Shaping a minibinder against a DUF4174 domain-containing protein

A strand rich in glycine poses an awkward chemical problem for a binder, because it offers backbone hydrogen bonds but few side chains to grip. The site on this DUF4174 domain-containing protein was built around such a strand, with acidic loops and basic helical residues on its flanks. All structures and binding effects described here were computed, and none was measured.

Target sequence: MKLSRLAACALILAMTSVTAAHARDLDKRDPDRAQILAAVHRLNDRDPNLKDYRYVVVDLLKDRDAAFLCVALAEKDGGLILTDDQAGIMTFALENRHPQWVAINLGGVGFAAGARPVQSDCVVDGRTVNTRADIDAALKAKGRKPFASR

Starting minibinder, 67 residues: MKIKVKYVKIELSKEEYEELIAMPESLYNYLSKELSKKYGVSLENIYLMFFPKPDGSVTVYGNLSIN

Structure prediction before any mutation:
């Protein structure tokens, strides 16, 4: 049917546009990615409840010497940790203080059970973080100073 | 030295949550300070997670590390 072939072409174009909107996770090969995760582990390993969990990266933003990291907590087998049948995410602001990144915990937020965490779940005090200015605003909301670095 | 973790649960009605988030101070920071005073735990040893419910209420779980 000629009409079904035209509909399939239109669907393919729409799907390619949606795929482009999720480009943030392409930072997996950035050498700062591993250093950012290591900084969060240094911060969280002091808490016995967090040291045994794996982190699933949901969002990672970097603007020069500032970063925002959003992770879901998982067991060693990859299953998301549930509290009251909700999975949780943790958010962090990070500053590269050369030679190391330093992490500040911005808190955690739960989301619906059975849902896969998505970028829009990564809120701090109900606000999404998309820019360096948003990272500084999130720090201010936690009673912390904005980062001195660029 | 032995680290003990105290778990706390704070249930906020929709109305309480909406009132509290209207403050200039973030709710995380406000609750952390209240827990720090109540339990004698420094702020760096307090971690909070916020679980919003469909009815607009919010459950807050806190982990407090006590020496």
């Amino acid at each position: 049917m000629k009409l079904s072939r035209l509909a399939a072409c239109a669907l393919i174009l729409a799907m390619t546009s949606v795929t482009a909107a999720h480009a943030r996770d392409l930072d997996k090969r950035d050498p700062d990615r591993a250093q950012i995760l290591a900084a969060v582990h240094r911060l969280n390993d002091r808490d016995p409840n967090l040291k045994d969990y794996r982190y699933v990266v949901v969002d990672l933003l970097k603007d020069r010497d500032a970063a925002f990291l959003c992770v879901a907590l998982a067991e060693k087998d990859g299953g998301l940790i549930l509290t009251d049948d909700q999975a949780g995410i943790m958010t962090f602001a990070l500053e590269n203080r050369h030679p190391q990144w330093v992490a500040i915990n911005l808190g955690g937020v739960g989301f619906a059970a059975g849902a896969r965490p998505v970028q829009s779940d990564c809120v701090v005090d109900g606000r999404t973080v998309n820019t360096r200015a948003d990272i500084d605003a999130a720090l201010k909301a936690k009673g912390r100073k904005p980062f001195a670095s660029r | 030295m032995k680290i003990k973790v105290k778990y706390v649960k704070i249930e906020l009605s929709k109305e309480e949550y909406e009132e509290l988030i209207a403050m200039p101070e973030s709710l995380y920071n406000y609750l952390s300070k209240e827990l720090s005073k109540k339990y004698g735990v420094s702020l760096e040893n307090i971690y909070l997670m916020f679980f919003p419910k469909p009815d607009g209420s919010v459950t807050v779980y806190g982990n407090l590390s006590i020496n």

In the starting model, the binder's second strand paired with the target, the backbones of L48 and F50 hydrogen bonding to target G108 and, for F50, also to target G110. Each variant was compared with the parent sequence, meaning the best design up to that point. Mutations always refer to the binder, and target residues are labelled as such.

The first variant combined M49Y and K53H in the second strand. M49 had rested against target G88 and G108, while K53 had hydrogen bonded to target Q86. The pair was predicted to be severely damaging, and no reliable binding pose emerged. A rigid ring may have fitted poorly where flexible methionine lay close to the target backbone, but either mutation could have been responsible.

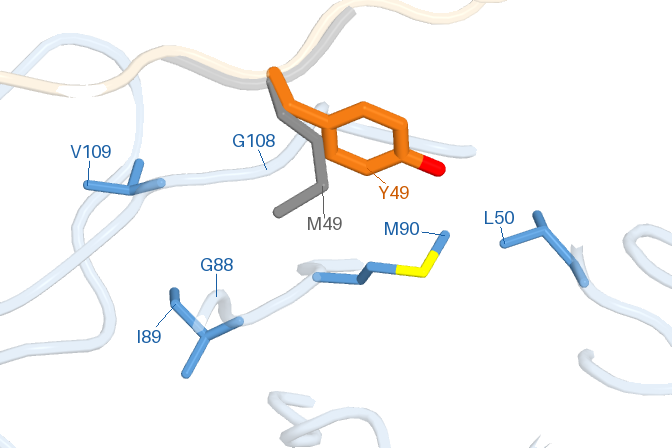
M49Y overlaid on the parent pose, with the old side chain in gray, the new one in orange, and target residues including G88, M90 and G108 in blue. These views use one predicted model apiece and draw its polar contacts as dashes; the discussion ignores those that don't recur across predictions.

Y61S, in the third strand, replaced a tyrosine that lay against target T83 and D84 and hydrogen bonded to the latter. It was predicted to be damaging, leaving the binder's placement uncertain. Serine kept a hydroxyl, but was probably too short to reach the aspartate or cover the loop.

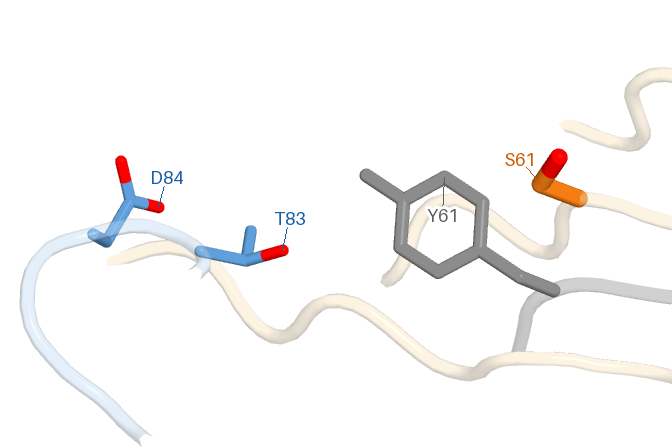
Y61S beside target T83 and D84.

L27K and N63Y came together. L27, in the second helix, had no persistent target contact, and N63, in the third strand, only grazed target D47 and N49. The predicted effect was very damaging. No dependable complex was modelled, and such sparse original contacts did not explain why.

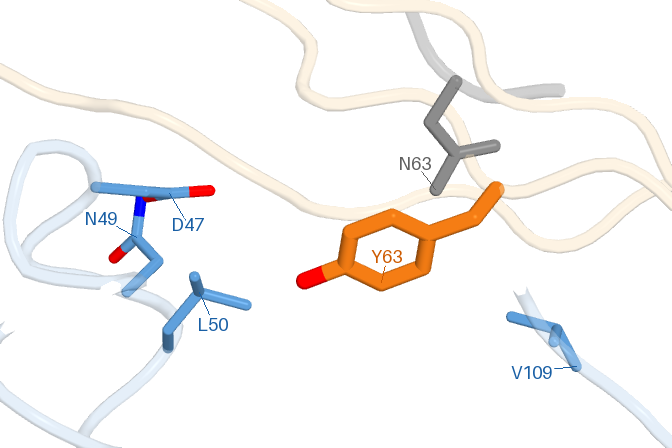
N63Y near target D47, N49 and L50.

Another variant paired K9N, in the first strand, with K53Y. K9 had brushed target D84, and K53 had bonded to target Q86. This combination was predicted to be damaging, with no clear pose. Removing two positive charges near an acidic loop may have reduced electrostatic attraction, although neither mutation was examined alone.

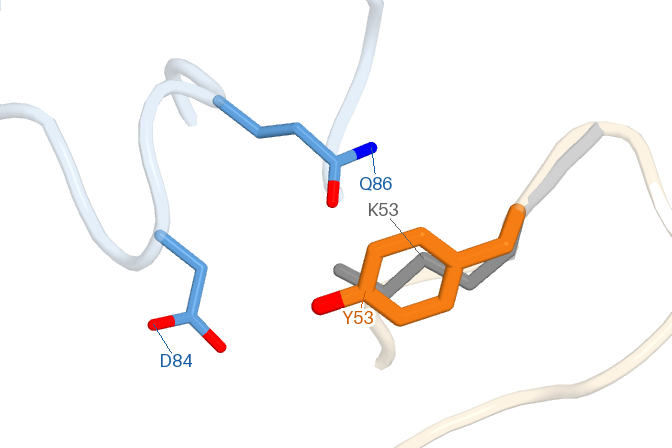
K53Y overlaid on the parent pose, with target D84 and Q86.

Y47D put a small acid in place of a second-strand tyrosine that covered target M90, N105 and G107. The mutation was predicted to be highly damaging, and the binder could not be placed with confidence. In this sequence, the ring's packing apparently supplied support that aspartate could not replace.

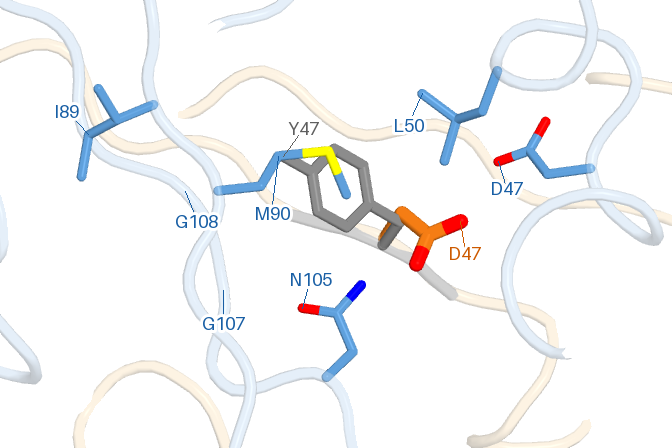
Y47D overlaid on the parent pose, near target M90, N105 and G107.

F51Y added a hydroxyl to a second-strand ring that sat against target T83, Q86 and G110. It was predicted to be advantageous and entered the parent sequence. The tyrosine kept the same neighbours. Elsewhere, binder Y7 gained packing against target D47 and binder K53 formed a salt bridge with target D84, while binder S26 lost its hydrogen bond to the backbone of target A141. A more polar ring may have suited this polar loop, though no new hydrogen bond from the hydroxyl accounted for the gain.

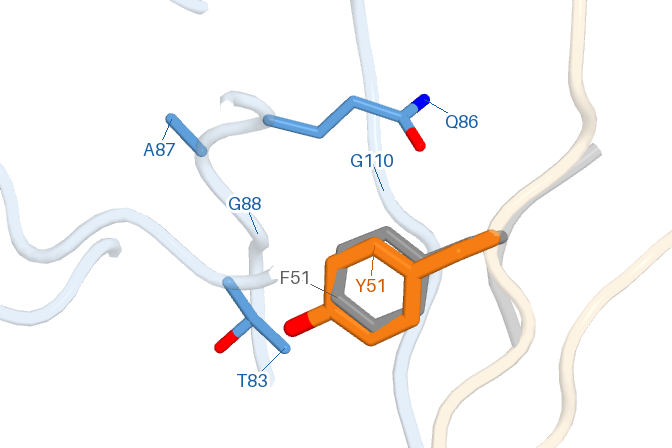
F51Y among target T83, Q86 and G110.

S26T and S65Y altered two lightly engaged serines. S26, in a loop, now only skimmed target D125 and A141, and S65, in the third strand, just reached target R46. Together they were predicted to be advantageous, and both were carried forward. T26 settled against target D125, while Y65 lay against target R46 and D47 and hydrogen bonded to that aspartate. Binder N29 lost a hydrogen bond to the backbone of target A141. The larger side chains plausibly filled space at the interface margins, but their separate contributions remained unknown.

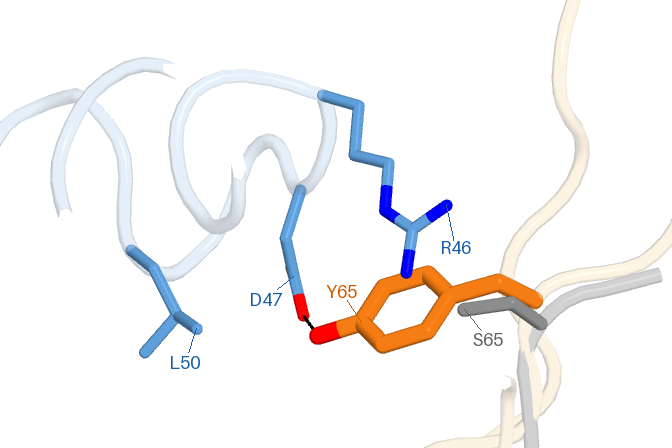
S65Y beside target R46, D47 and L50.

Y47D was then applied to the updated parent sequence, where the tyrosine contacted target M90 and N105. Again it was predicted to be severely damaging, without a trustworthy pose. The mutations gathered so far seemed unable to compensate for the missing ring.

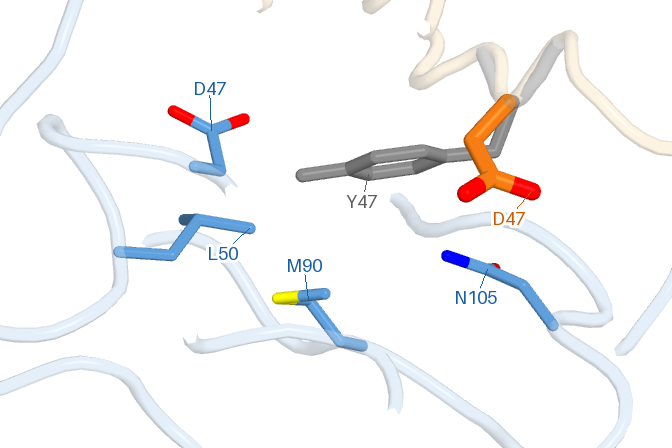
Y47D overlaid on the parent pose, with target D47, L50, M90 and N105.

Y51N exchanged the ring lying against target T83, Q86 and G110 for a short amide. This was predicted to be very damaging, and the modelling found no firm placement. Since both phenylalanine and tyrosine had supported the complex, broad aromatic packing probably mattered more here than polarity.

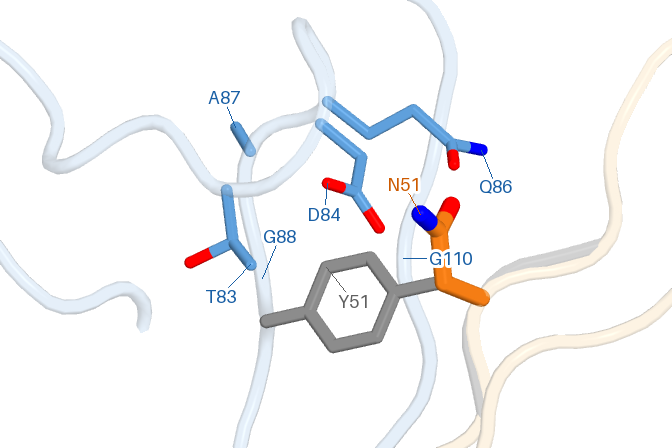
Y51N overlaid on the parent pose, near target T83, Q86 and G110.

F50S changed a residue whose backbone paired with target G108 and G110. The predicted result was highly damaging. The binder adopted a different pose, with S50 only brushing target D25 and K28. Serine can make the same backbone bonds, so the phenylalanine side chain may have helped hold the strand in a shape fit for pairing.

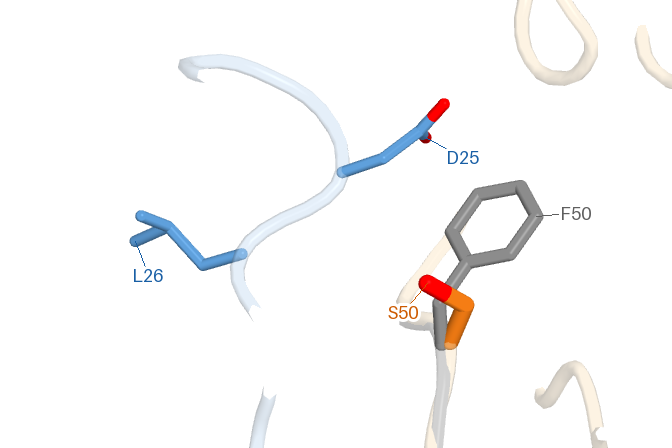
F50S near target D25 and L26, with the parent overlaid on the variant's pose.

In the second helix, Y28E replaced a ring that leaned on target L106, G107 and K142. It was predicted to be severely damaging. The binder sat differently, and E28 made no lasting target contact. A possible charge pair with the target lysine was apparently no substitute for the ring's flat surface.

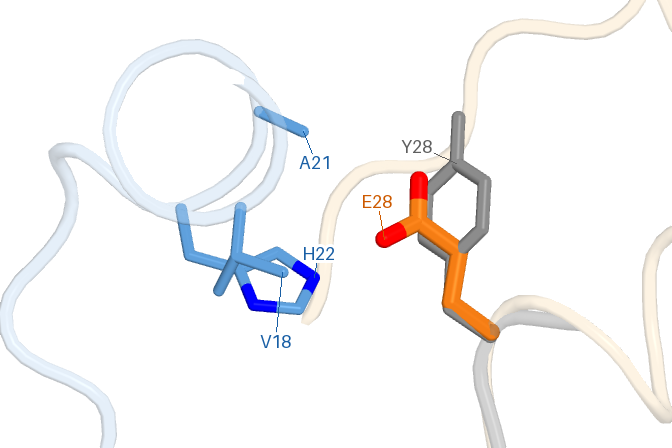
Y28E with target V18, A21 and H22, and the parent overlaid on the variant's pose.

Y7H was combined with M49Y. Y7, in the first strand, had hydrogen bonded to target D47 and N49, and binder M49 had nestled against target G88, M90 and G108. The variant was predicted to be very damaging and yielded no reliable complex. Both variants containing M49Y had now fared badly, which suggested crowding there, but the shorter histidine could also have broken the bonds made by Y7.

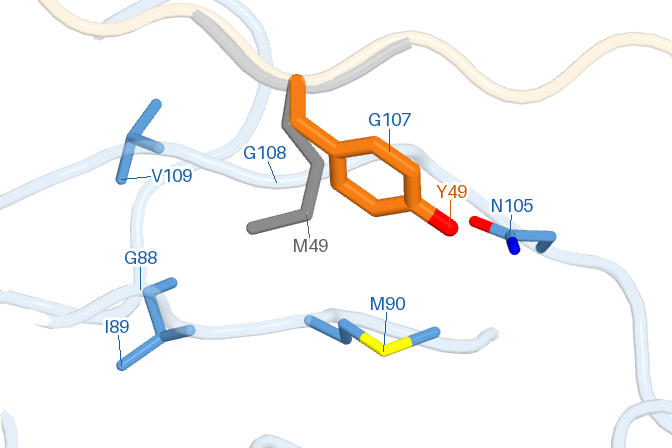
M49Y overlaid on the parent pose, among target G88, M90 and G108.

Y51R introduced a long, positively charged side chain where tyrosine met target T83, Q86 and G110. Its effect was predicted to be highly damaging, with the pose unresolved. Arginine offered size, but its flexibility and charge probably made it a poor replacement for an aromatic face.

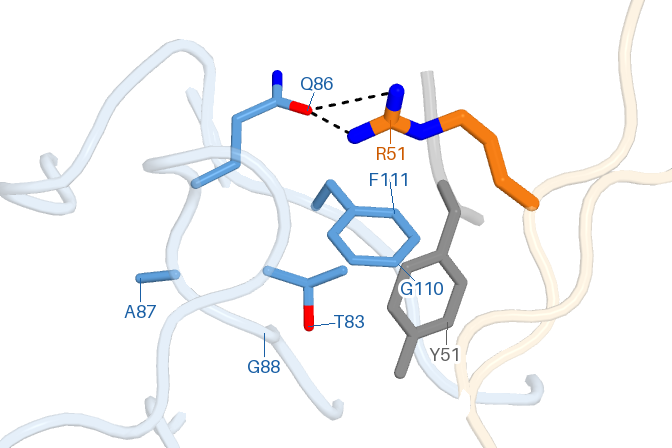
Y51R near target T83, Q86, G110 and F111.

Y28L and Y51I made two aromatic positions aliphatic. Y28 had touched target L106, G107 and K142, and Y51 had touched target T83, Q86 and G110. The double mutation was predicted to be severely damaging, and no convincing pose remained. Hydrophobicity alone seemed insufficient at one or both positions, perhaps because branched side chains cover exposed glycines less well than flat rings do.

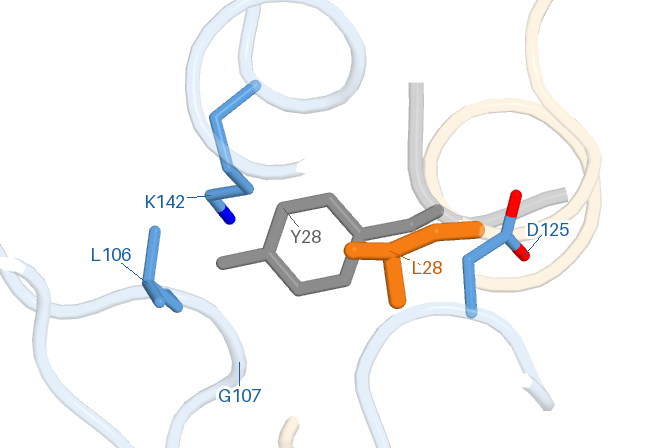
Y28L beside target L106, G107 and K142.

N29Y arrived with N63D. N29, in the second helix, had lightly touched target A141 and K142, while N63 by now hydrogen bonded to target D47. These mutations were predicted to be very damaging, leaving no dependable placement. Repulsion between binder D63 and target D47 was a plausible cause, though the bulk of Y29 may also have contributed.

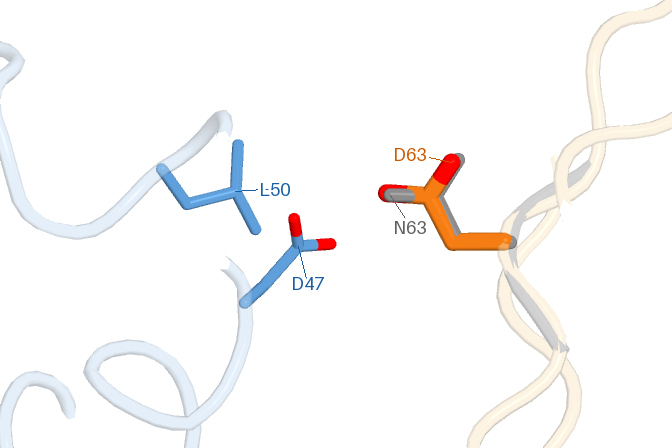
N63D overlaid on the parent pose, with target D47 and L50.

Y28I removed the ring beside target L106, G107 and K142, and the accompanying E44W replaced a loop glutamate that grazed target R46 and R144. The combination was predicted to be highly damaging, and its pose was uncertain. This fitted a preference for a ring at position 28, although losing an acid near two arginines could have mattered too.

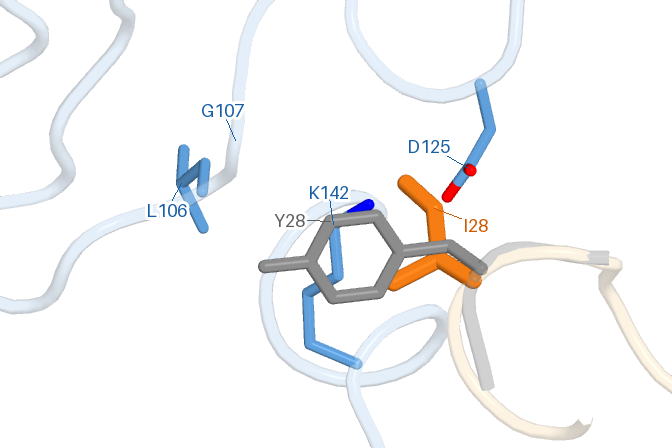
Y28I overlaid on the parent pose, near target L106, G107 and K142.

P52F replaced a second-strand proline whose backbone hydrogen bonded to target Q86. It was predicted to be severely damaging. The pose shifted, and F52 found no stable partner. Binder Y28 lost contact with target L106, binder Y47 left target M90, and binder K53 lost its bond to target Q86. Proline's restricted backbone may have kept this end of the strand aligned.

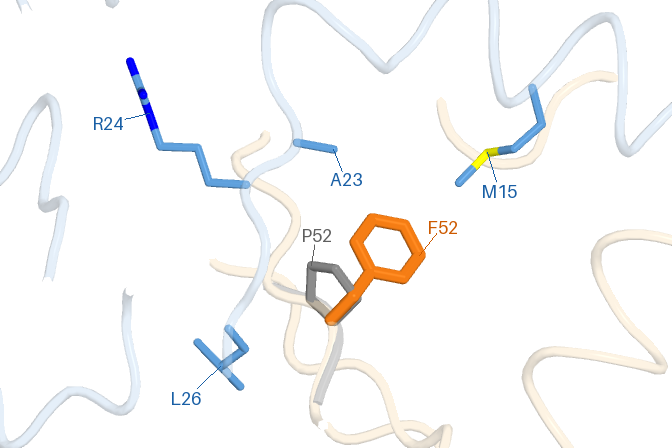
P52F with target M15, A23, R24 and L26, and the parent overlaid on the variant's pose.

N29L was paired with Y47D. N29 had made only glancing contact with target A141 and K142, and Y47 had rested on target M90 and N105. The pair was predicted to be strongly advantageous, and both mutations joined the parent sequence. L29 packed against target G143. Binder D47 formed a salt bridge with target R46, and both touched and hydrogen bonded to target N105. Binder T26 gained a bond to the backbone of target A141. In exchange, binder V5 lost its packing and Y65 its hydrogen bond with target D47, and binder Y28 moved off target L106.

Y47D alone had been very damaging in the predictions for this same parent sequence, so its outcome depended on N29L. Leucine may have seated the helix in a way that let the aspartate reach its polar partners. N29L was never examined alone, however, so whether aspartate improved on tyrosine in its presence stayed open.

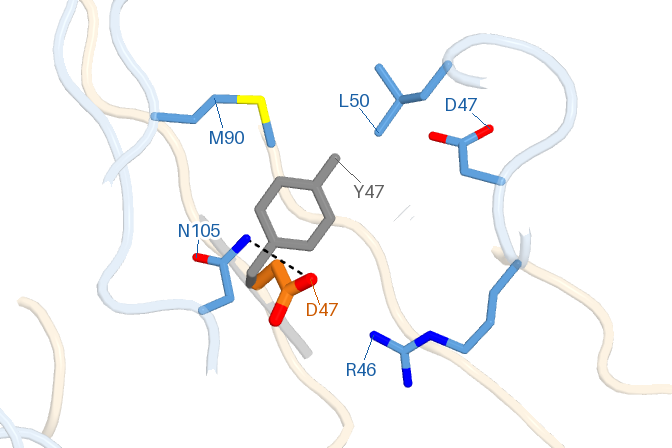
Y47D among target R46, M90 and N105.

M49N placed a short polar amide where methionine lay against target G88, M90 and G108. The mutation was predicted to be highly damaging, with no reliable pose. Asparagine probably gave up nonpolar packing and brought a group that was costly to bury.

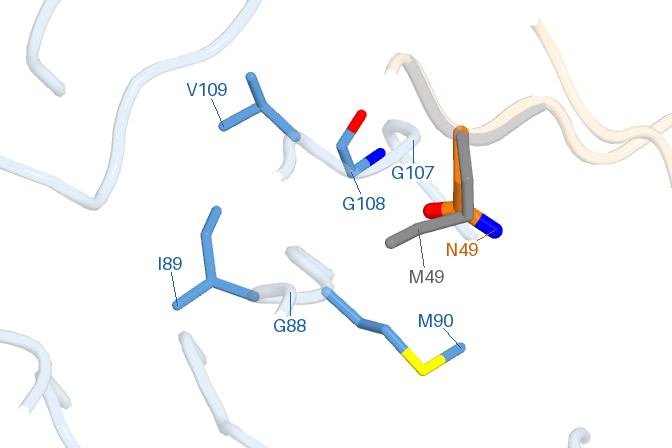
M49N overlaid on the parent pose, near target G88, M90 and G108.

The best design overall carried S26T, N29L, Y47D, F51Y and S65Y. Its predicted binding was far better than that of the start, and its interface was modelled with confidence.

Final sequence: MKIKVKYVKIELSKEEYEELIAMPETLYLYLSKELSKKYGVSLENIDLMFYPKPDGSVTVYGNLYIN

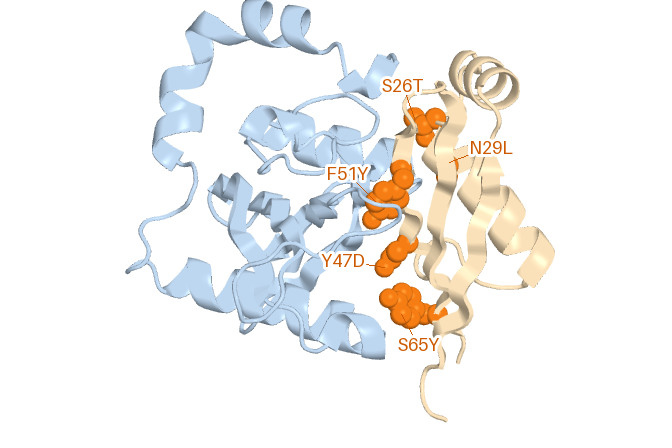
The whole final complex, with the target in pale blue, the binder in pale orange, and side chains that differ from the start as orange spheres.

For this target, the predictions favored a binder strand paired through L48 and F50 with target G108 and G110. Along it, they preferred flexible, nonpolar methionine at 49, phenylalanine at 50, an aromatic ring at 51 (tyrosine over phenylalanine) and proline at 52. Binder K53 and Y61 supplied charge, hydrogen bonds and packing to the loop around target D84, while binder Y7, N63 and Y65 engaged the region around target D47. Near target A141 and K142, the favored arrangement was threonine at binder position 26, tyrosine at 28 and leucine at 29. Position 47 suited tyrosine, or aspartate when accompanied by L29.

The predictions argued against small polar residues at binder positions 49, 50, 51 and 61, glutamate at 28, arginine at 51, phenylalanine at 52, and Y47D without its partner mutation. With less certainty, because the mutations came in pairs, they also disfavored a ring at 49, aliphatic replacements at 28 and 51, loss of the lysine at 53, and an acid at 63 facing target D47.